Scientist: The target is Rof, a transcriptional antiterminator from Gammaproteobacteria. The site lies along a helix and a strand, mixing charged and hydrophobic side chains.

The target sequence is MSSNDYQPISCDLHSEYELLAMHRKPVTVQYLDDQGAEQHFQGIIKDLVTRDGAEYMQLEGEDGTLEVRLDRIERVRKH

The starting nanobody is QVQLVESGGGLVQAGGSLRLACIASGRTSSIAAMAWFRQAPGKEREFVAAITVLAGSTYYGESVKGRFTISRDNAKNTVYLQMNRLKPEDTAVYFCAAQEDLVTHRFRAEDFDFWGQGTQVTVSS

Computed backbone of the complex, before any changes:
């Protein structure tokens, strides 16, 4: 799986995610996996990281952890 | 749930100004963004403007960019739409809307969970 197809999200949206991470509130993230299928994960945003030209959100929840590319996130609900 | 109540509509001459307000009540802590839509007779509901709660980012429909300003008063859970240089084609029912999810694409009516009853804005020539 190559990160060369990453489409950077807008600066405004990135700022929304940064502020959500700073508030440490539980969120539910709806995202598309590598197969294009809709997935959901509930947890707390731990960090936003850049690696190999792509940006990722790292989450921790009761059922483990998730790392998801920012351009694959469709919705974020705070709780 | 969330309840939304609009105010500030009315009759105004072309070139004039109006300020709409939308007061949110209920479980307002769950709101991620608030928006204004409008609907003229025989037309589909059109996105006008949106503001996100956390970052305060603002978005505008192309037909109102530069003339309308959306703003939010956090202390009062109130969103405002300042409408300047009004034109007859701005005549519509204006609806306040709120979404609980932060949607990462566009502000489409189908993505909003709560709606007000609407307030009429009429711009005479």
């Amino acid at each position: 799986m190559s990160s060369n197809d990453y489409q950077p999200i807008s600066c405004d949206l990135h700022s929304e995610y940064e502020l959500l991470a700073m508030h440490r509130k539980p969120v539910t993230v709806q995202y598309l996996d590598d197969q294009g299928a809709e997935q959901h994960f509930q947890g707390i945003i731990k960090d936003l990281v850049t690696r190999d030209g792509a940006e990722y959100m790292q989450l921790e929840g009761e059922d483990g952890t998730l790392e998801v590319r920012l351009d694959r996130i469709e919705r974020v609900r705070k709780h | 749930q969330v309840q939304l109540v609009e105010s500030g509509g009315g009759l105004v001459q072309a070139g004039g100004s109006l300020r709409l307000a939308c007061i949110a009540s209920g479980r307002t802590s769950s709101i991620a963004a608030m928006a204004w839509f409008r609907q003229a007779p025989g037309k589909e509901r059109e996105f006008v403007a949106a503001i996100t709660v956390l970052a305060g980012s603002t978005y505008y429909g192309e037909s109102v960019k530069g003339r309308f300003t959306i703003s939010r008063d956090n202390a009062k859970n109130t969103v405002y739409l300042q409408m300047n240089r009004l034109k007859p084609e701005d005549t519509a029912v204006y609806f306040c809307a709120a979404q609980e999810d932060l949607v990462t694409h566009r502000f489409r009516a189908e993505d909003f969970d709560f709606w007000g009853q609407g307030t009429q804005v009429t711009v005479s020539s």

Colleague: The structures and binding changes are all computational predictions, not observations. Numbering is sequential along each chain. Each candidate mutates the reference, the best nanobody so far, and is compared with it.

Scientist: The first mutation is Val103 to Trp in CDR3. The valine rests against target Arg75.

Colleague: Predicted binding is essentially unchanged, so the reference stays. Tryptophan still meets Arg75, but binder Asp111 loses its salt bridge to that arginine. The extra bulk seems to bring no net benefit.

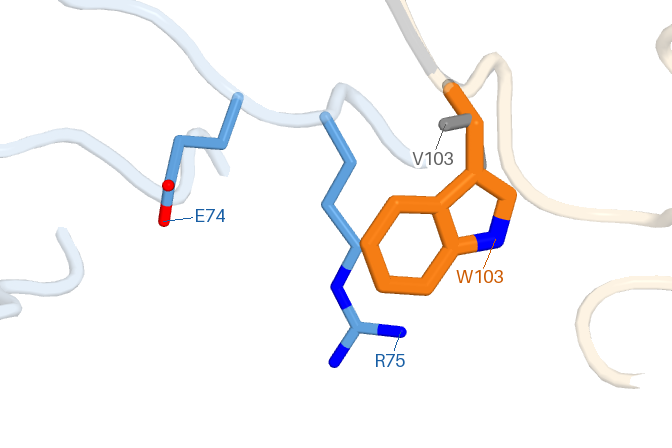
Val103 to Trp near target Glu74 and Arg75, with the old side chain gray, the new one orange and target residues blue. Throughout, dashed lines are the polar contacts of just the one model drawn; only those that persist from model to model count as bonds in the text.

Scientist: What about Asp101 to Gln with Thr104 to Phe? In CDR3, the aspartate forms salt bridges with target Arg75 and Arg77. The threonine touches target Leu13 and hydrogen-bonds to the backbone of Ile73 and Glu74.

Colleague: Computed binding goes down, and the model cannot place this candidate reliably. Glutamine lacks the charge that suits those arginines, and phenylalanine may be too large, but either could be responsible.

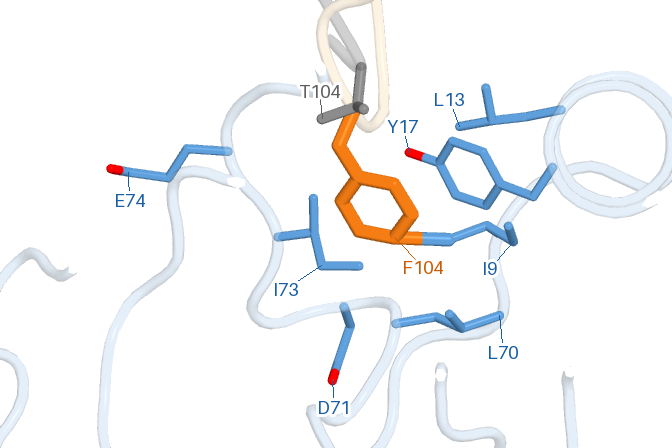
Thr104 to Phe, with target Leu13, Tyr17, Ile73 and Glu74.

Scientist: Next is Ser30 to Gly in CDR1, with Ala55 to Ile in CDR2. The serine has no stable contact. The alanine touches target Glu16, with a backbone hydrogen bond.

Colleague: The pair is predicted to weaken binding, and its pose is uncertain. Glycine might loosen CDR1, or isoleucine might crowd the target helix.

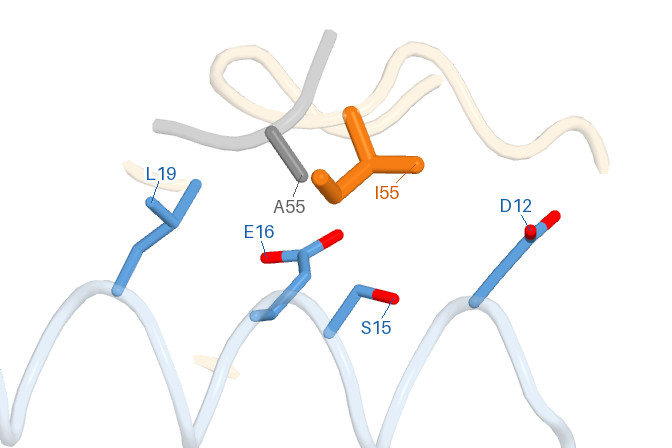
Ala55 to Ile, with target Asp12, Ser15, Glu16 and Leu19.

Scientist: And Leu102 to Asp with Val103 to Asp? The leucine lies against target Leu13, Glu16 and Tyr17, and its backbone hydrogen-bonds to that of Val76. The valine meets target Arg75.

Colleague: That is a predicted loss, with no dependable structure. Despite the nearby arginines, the acids probably replace useful hydrophobic contact, and one could be repelled by Glu16.

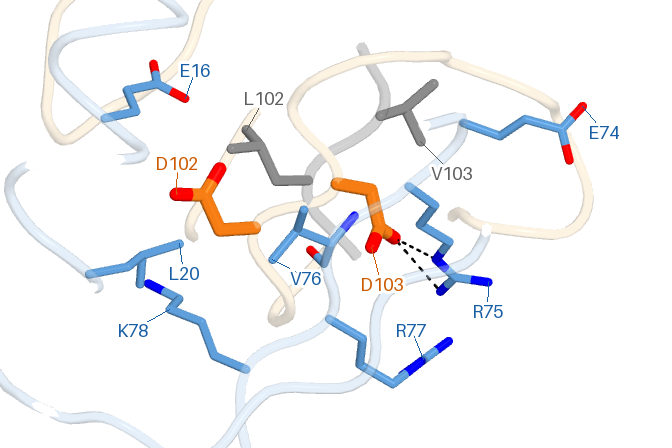
Leu102 to Asp and Val103 to Asp, with target Glu16, Leu20, Arg75 and Val76.

Scientist: How does Leu102 to Gly fare alone, at that same spot between the target's helix and strand?

Colleague: Predicted binding is reduced, and no clear pose emerges. Glycine could still make the backbone hydrogen bond, so the missing side chain or added flexibility is the likely cost.

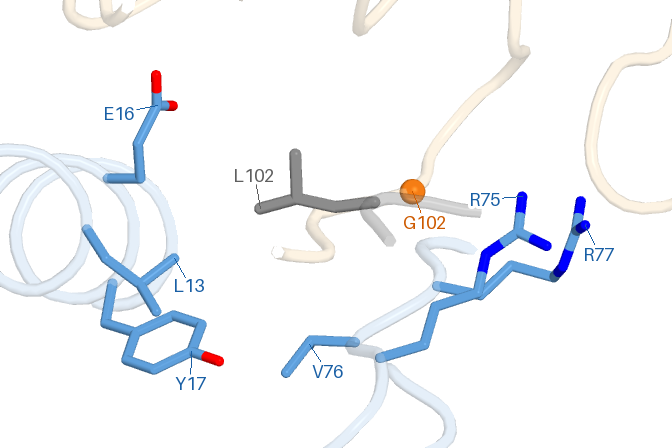
Leu102 to Gly, with target Leu13, Glu16, Tyr17 and Val76.

Scientist: Take Ser57 to Thr in CDR2 with Asp111 to Tyr in CDR3. The serine touches target Asp12, and the aspartate pairs with target Arg75.

Colleague: The calculation disfavors them and leaves the placement unresolved. Tyrosine cannot form that salt bridge, and threonine's branch may fit poorly beside Asp12. Their effects can't be separated.

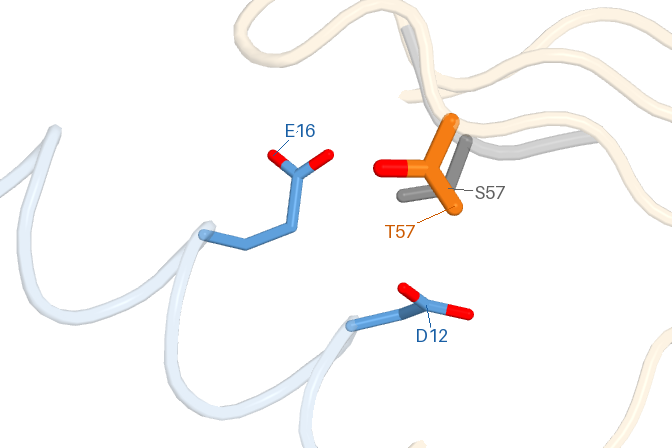
Ser57 to Thr, with target Asp12 and Glu16.

Scientist: Now Ser30 to Pro with Thr104 to Pro. The serine makes no lasting contact, while the threonine meets target Leu13 and bonds to the backbone of Ile73 and Glu74.

Colleague: Computed binding goes up, and this becomes the reference. Pro30 reaches target Lys78. Pro104 contacts Leu13 and Glu74 but gives up the hydrogen bonds. Binder His105 now touches Leu13 and hydrogen-bonds to target Ser10, while binder Arg106 comes near the like-charged Arg75. Stiffer loops may outweigh the drawbacks, though neither proline can be credited alone.

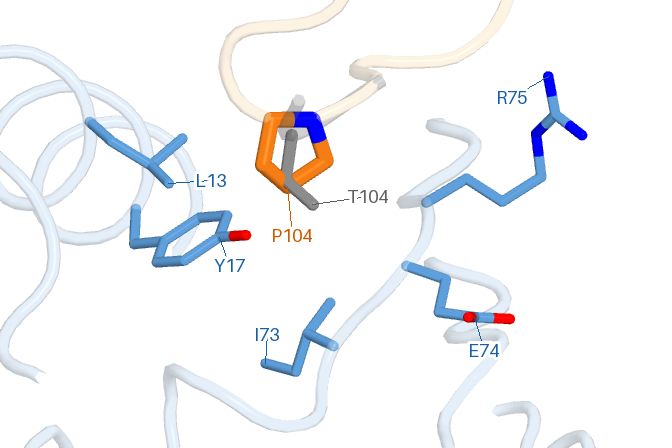
Thr104 to Pro, with target Leu13, Ile73 and Glu74.

Scientist: From there, what about Leu102 to Trp with Pro104 to Ser? The leucine contacts target Leu13, Glu16, Tyr17 and Val76, and the proline Leu13 and Glu74.

Colleague: It is a large predicted loss, without a trustworthy pose. Tryptophan may overfill the space, and serine gives up proline's rigidity.

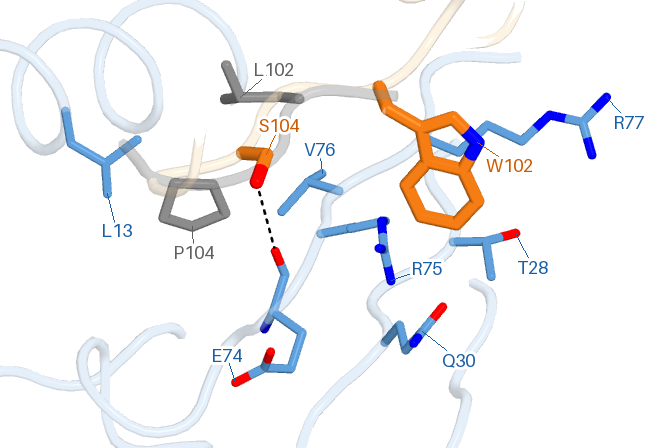
Leu102 to Trp and Pro104 to Ser, with target Leu13, Glu74, Arg75 and Val76.

Scientist: In CDR2, Leu54 lies against target Leu19, Leu20 and His23. What does Leu54 to Lys do?

Colleague: It is predicted to weaken binding sharply, and the model finds no convincing arrangement. That largely hydrophobic patch probably suits leucine much better than a charge that needs water around it.

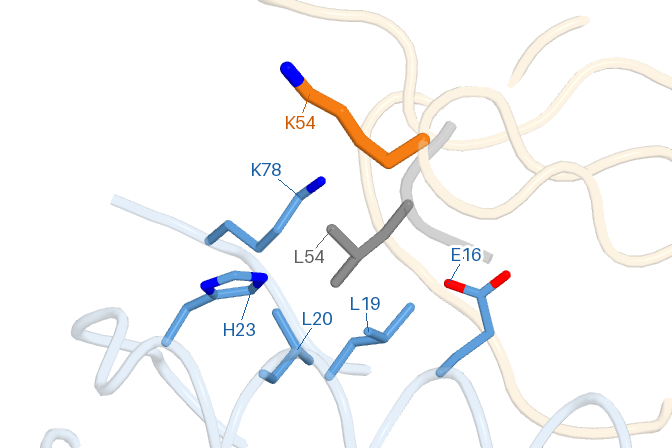
Leu54 to Lys, with target Glu16, Leu19, Leu20 and His23.

Scientist: And Ala32 to Asn in CDR1? The alanine has no persistent contact with the target.

Colleague: Predicted binding is reduced, with the pose in doubt. The contacts don't explain it, though a larger polar residue might disturb the loop.

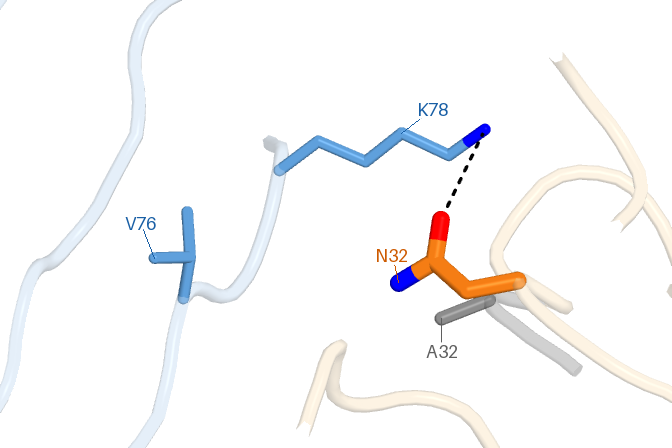
Ala32 to Asn, with target Val76 and Lys78.

Scientist: Consider Leu102 to Lys. The leucine still sits against target Leu13, Glu16 and Tyr17.

Colleague: Computed binding falls steeply, and the complex is poorly defined. Although Glu16 offers an opposite charge, partly burying lysine probably costs more than any pairing returns.

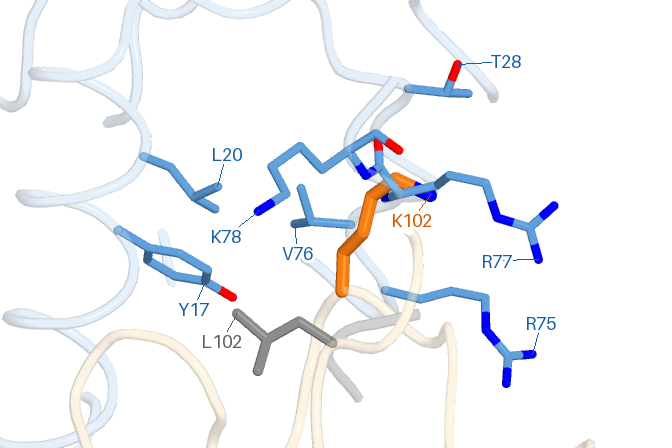
Leu102 to Lys laid onto the earlier design's pose, with target Tyr17, Leu20 and Val76.

Scientist: Suppose Leu102 to Lys comes with Tyr59 to Asn, where the CDR2 tyrosine only grazes target Asp12?

Colleague: That is strongly disfavored by the calculation, again with no reliable placement. Lysine alone gives a large predicted loss, so this says little about Tyr59.

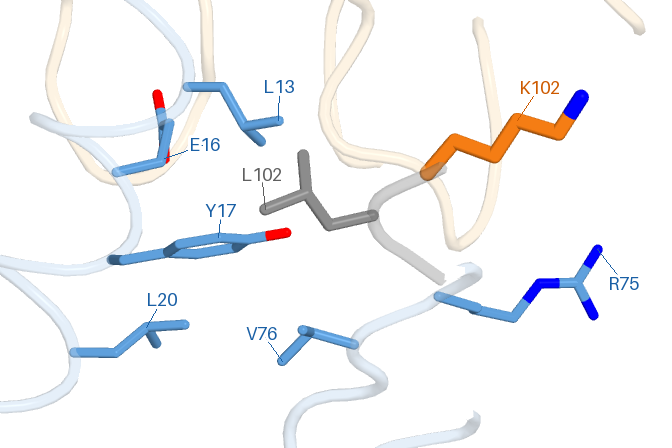
Leu102 to Lys, with target Leu13, Glu16, Tyr17 and Val76.

Scientist: What about Val103 to Ile, where the valine leans on target Arg75?

Colleague: A large predicted gain makes this the reference. Isoleucine keeps the Arg75 contact, while binder His105 loses its hydrogen bond to target Ser10. Slightly more length may cover the arginine's hydrocarbon stem better, in a way tryptophan's flat ring does not, but the contacts don't explain so large a gain.

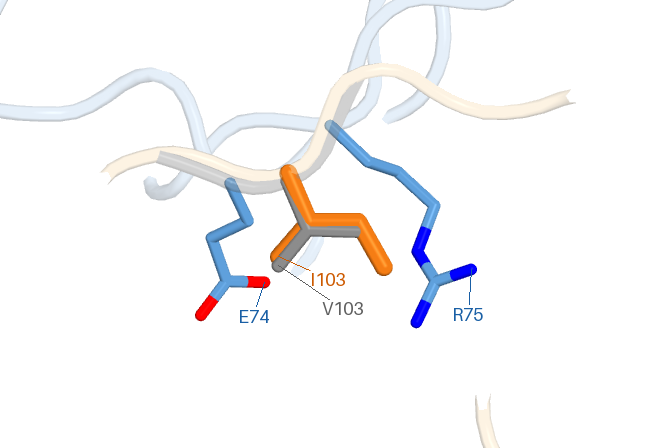
Val103 to Ile, with target Glu74 and Arg75.

Scientist: Next, Leu102 to Pro. The leucine now touches target Glu16 and Tyr17 and retains its backbone bond with Val76.

Colleague: Predicted binding is greatly reduced, and the pose is unsettled. Proline has no backbone NH and restricts the chain's shape, which could disrupt pairing with the target strand.

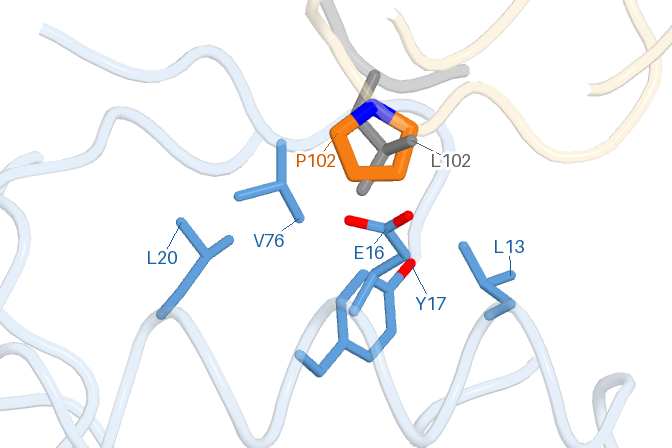
Leu102 to Pro, with target Glu16, Tyr17 and Val76.

Scientist: And Ala55 to Val with Leu102 to Ile? The alanine touches and hydrogen-bonds to target Glu16, and the leucine meets Glu16, Tyr17 and Val76.

Colleague: Together they are predicted to strengthen binding, and both are carried forward. Val55 contacts target Ser15 and Glu16, without the hydrogen bond. Ile102 keeps Glu16 and the Val76 backbone bond but leaves Tyr17. Binder Leu54 gains contact with Glu16, while binder Thr52 loses its hydrogen bond there and His105 leaves target Ser10 and Leu13. Valine may fit the helix more snugly, or isoleucine may favor a strand-like backbone.

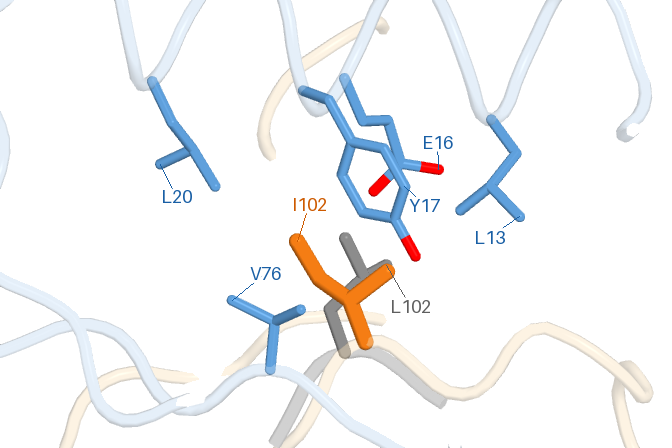
Leu102 to Ile, with target Glu16, Tyr17 and Val76.

Scientist: Now Gly56 to Asp and Ser57 to Ala in CDR2, plus Glu110 to Ser in CDR3. Only the serine at 57 has a steady contact, with target Asp12.

Colleague: Predicted binding is improved, and the reference takes all three. Ala57 still touches Asp12, while Asp56 and Ser110 make no stable contact. With no new partners to explain it, the effect may come through loop shape.

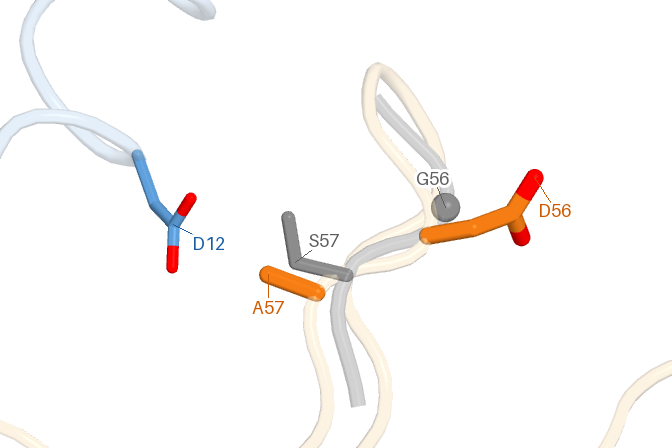
Ser57 to Ala and Gly56 to Asp, with target Asp12.

Scientist: What of Ala57 to Val with Tyr59 to Phe? The alanine rests on target Asp12, which the tyrosine just brushes.

Colleague: Computed binding goes down, so the reference stays. Both contacts persist and give no clear explanation. Valine, like threonine earlier, may be too bulky at 57, but neither appears without another mutation.

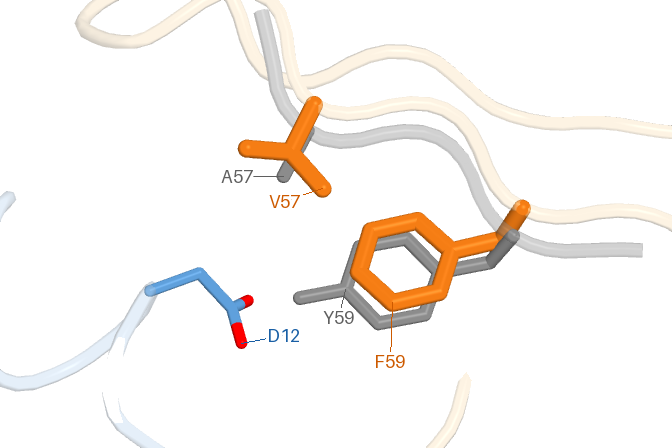
Ala57 to Val and Tyr59 to Phe, with target Asp12.

Scientist: Which design is best overall?

Colleague: The one carrying Pro30, Val55, Asp56, Ala57, Ile102, Ile103, Pro104 and Ser110. Its predicted binding is far better than the start's, and its modelled interface is confident.

Its sequence is QVQLVESGGGLVQAGGSLRLACIASGRTSPIAAMAWFRQAPGKEREFVAAITVLVDATYYGESVKGRFTISRDNAKNTVYLQMNRLKPEDTAVYFCAAQEDIIPHRFRASDFDFWGQGTQVTVSS

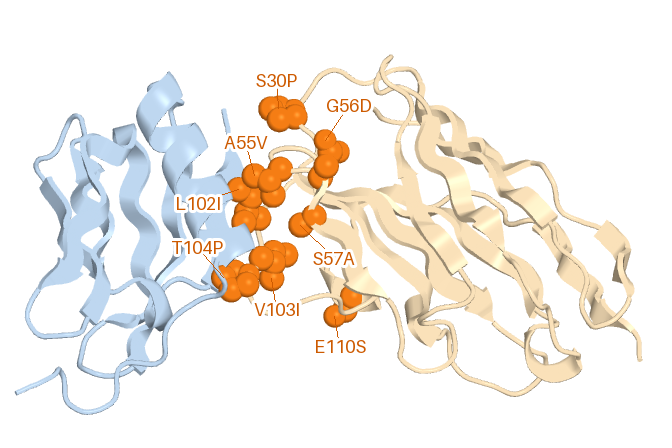
The whole final complex, with the target pale blue, the binder pale orange and side chains that differ from the start as orange spheres.

Scientist: So what does this target want from a binder?

Colleague: The predictions favor a CDR3 that joins charge pairing to medium-sized hydrophobic residues. Binder Glu100 pairs with target Arg77, Asp101 with Arg75 and Arg77, and Arg106 with Glu16. Position 102 suits isoleucine or leucine, with its backbone bonded to target Val76. Isoleucine at 103, against Arg75, gives the clearest single predicted gain.

Along the target helix, the favored design has Leu54 against Glu16 and Leu20, Val55 against Ser15 and Glu16, and a small Ala57 beside Asp12. Its prolines at 30 and 104 meet target Lys78 and the Leu13 and Glu74 surface. Support for those prolines, Val55, Ala57 and Ile102 comes only from combined mutations.

The predictions argue against lysine at 54, asparagine at 32, and glycine, proline or lysine at 102. Less certainly, they disfavor acids at 102 and 103, large rings at 102 or 104, branching at 57, and removing the charge at 101.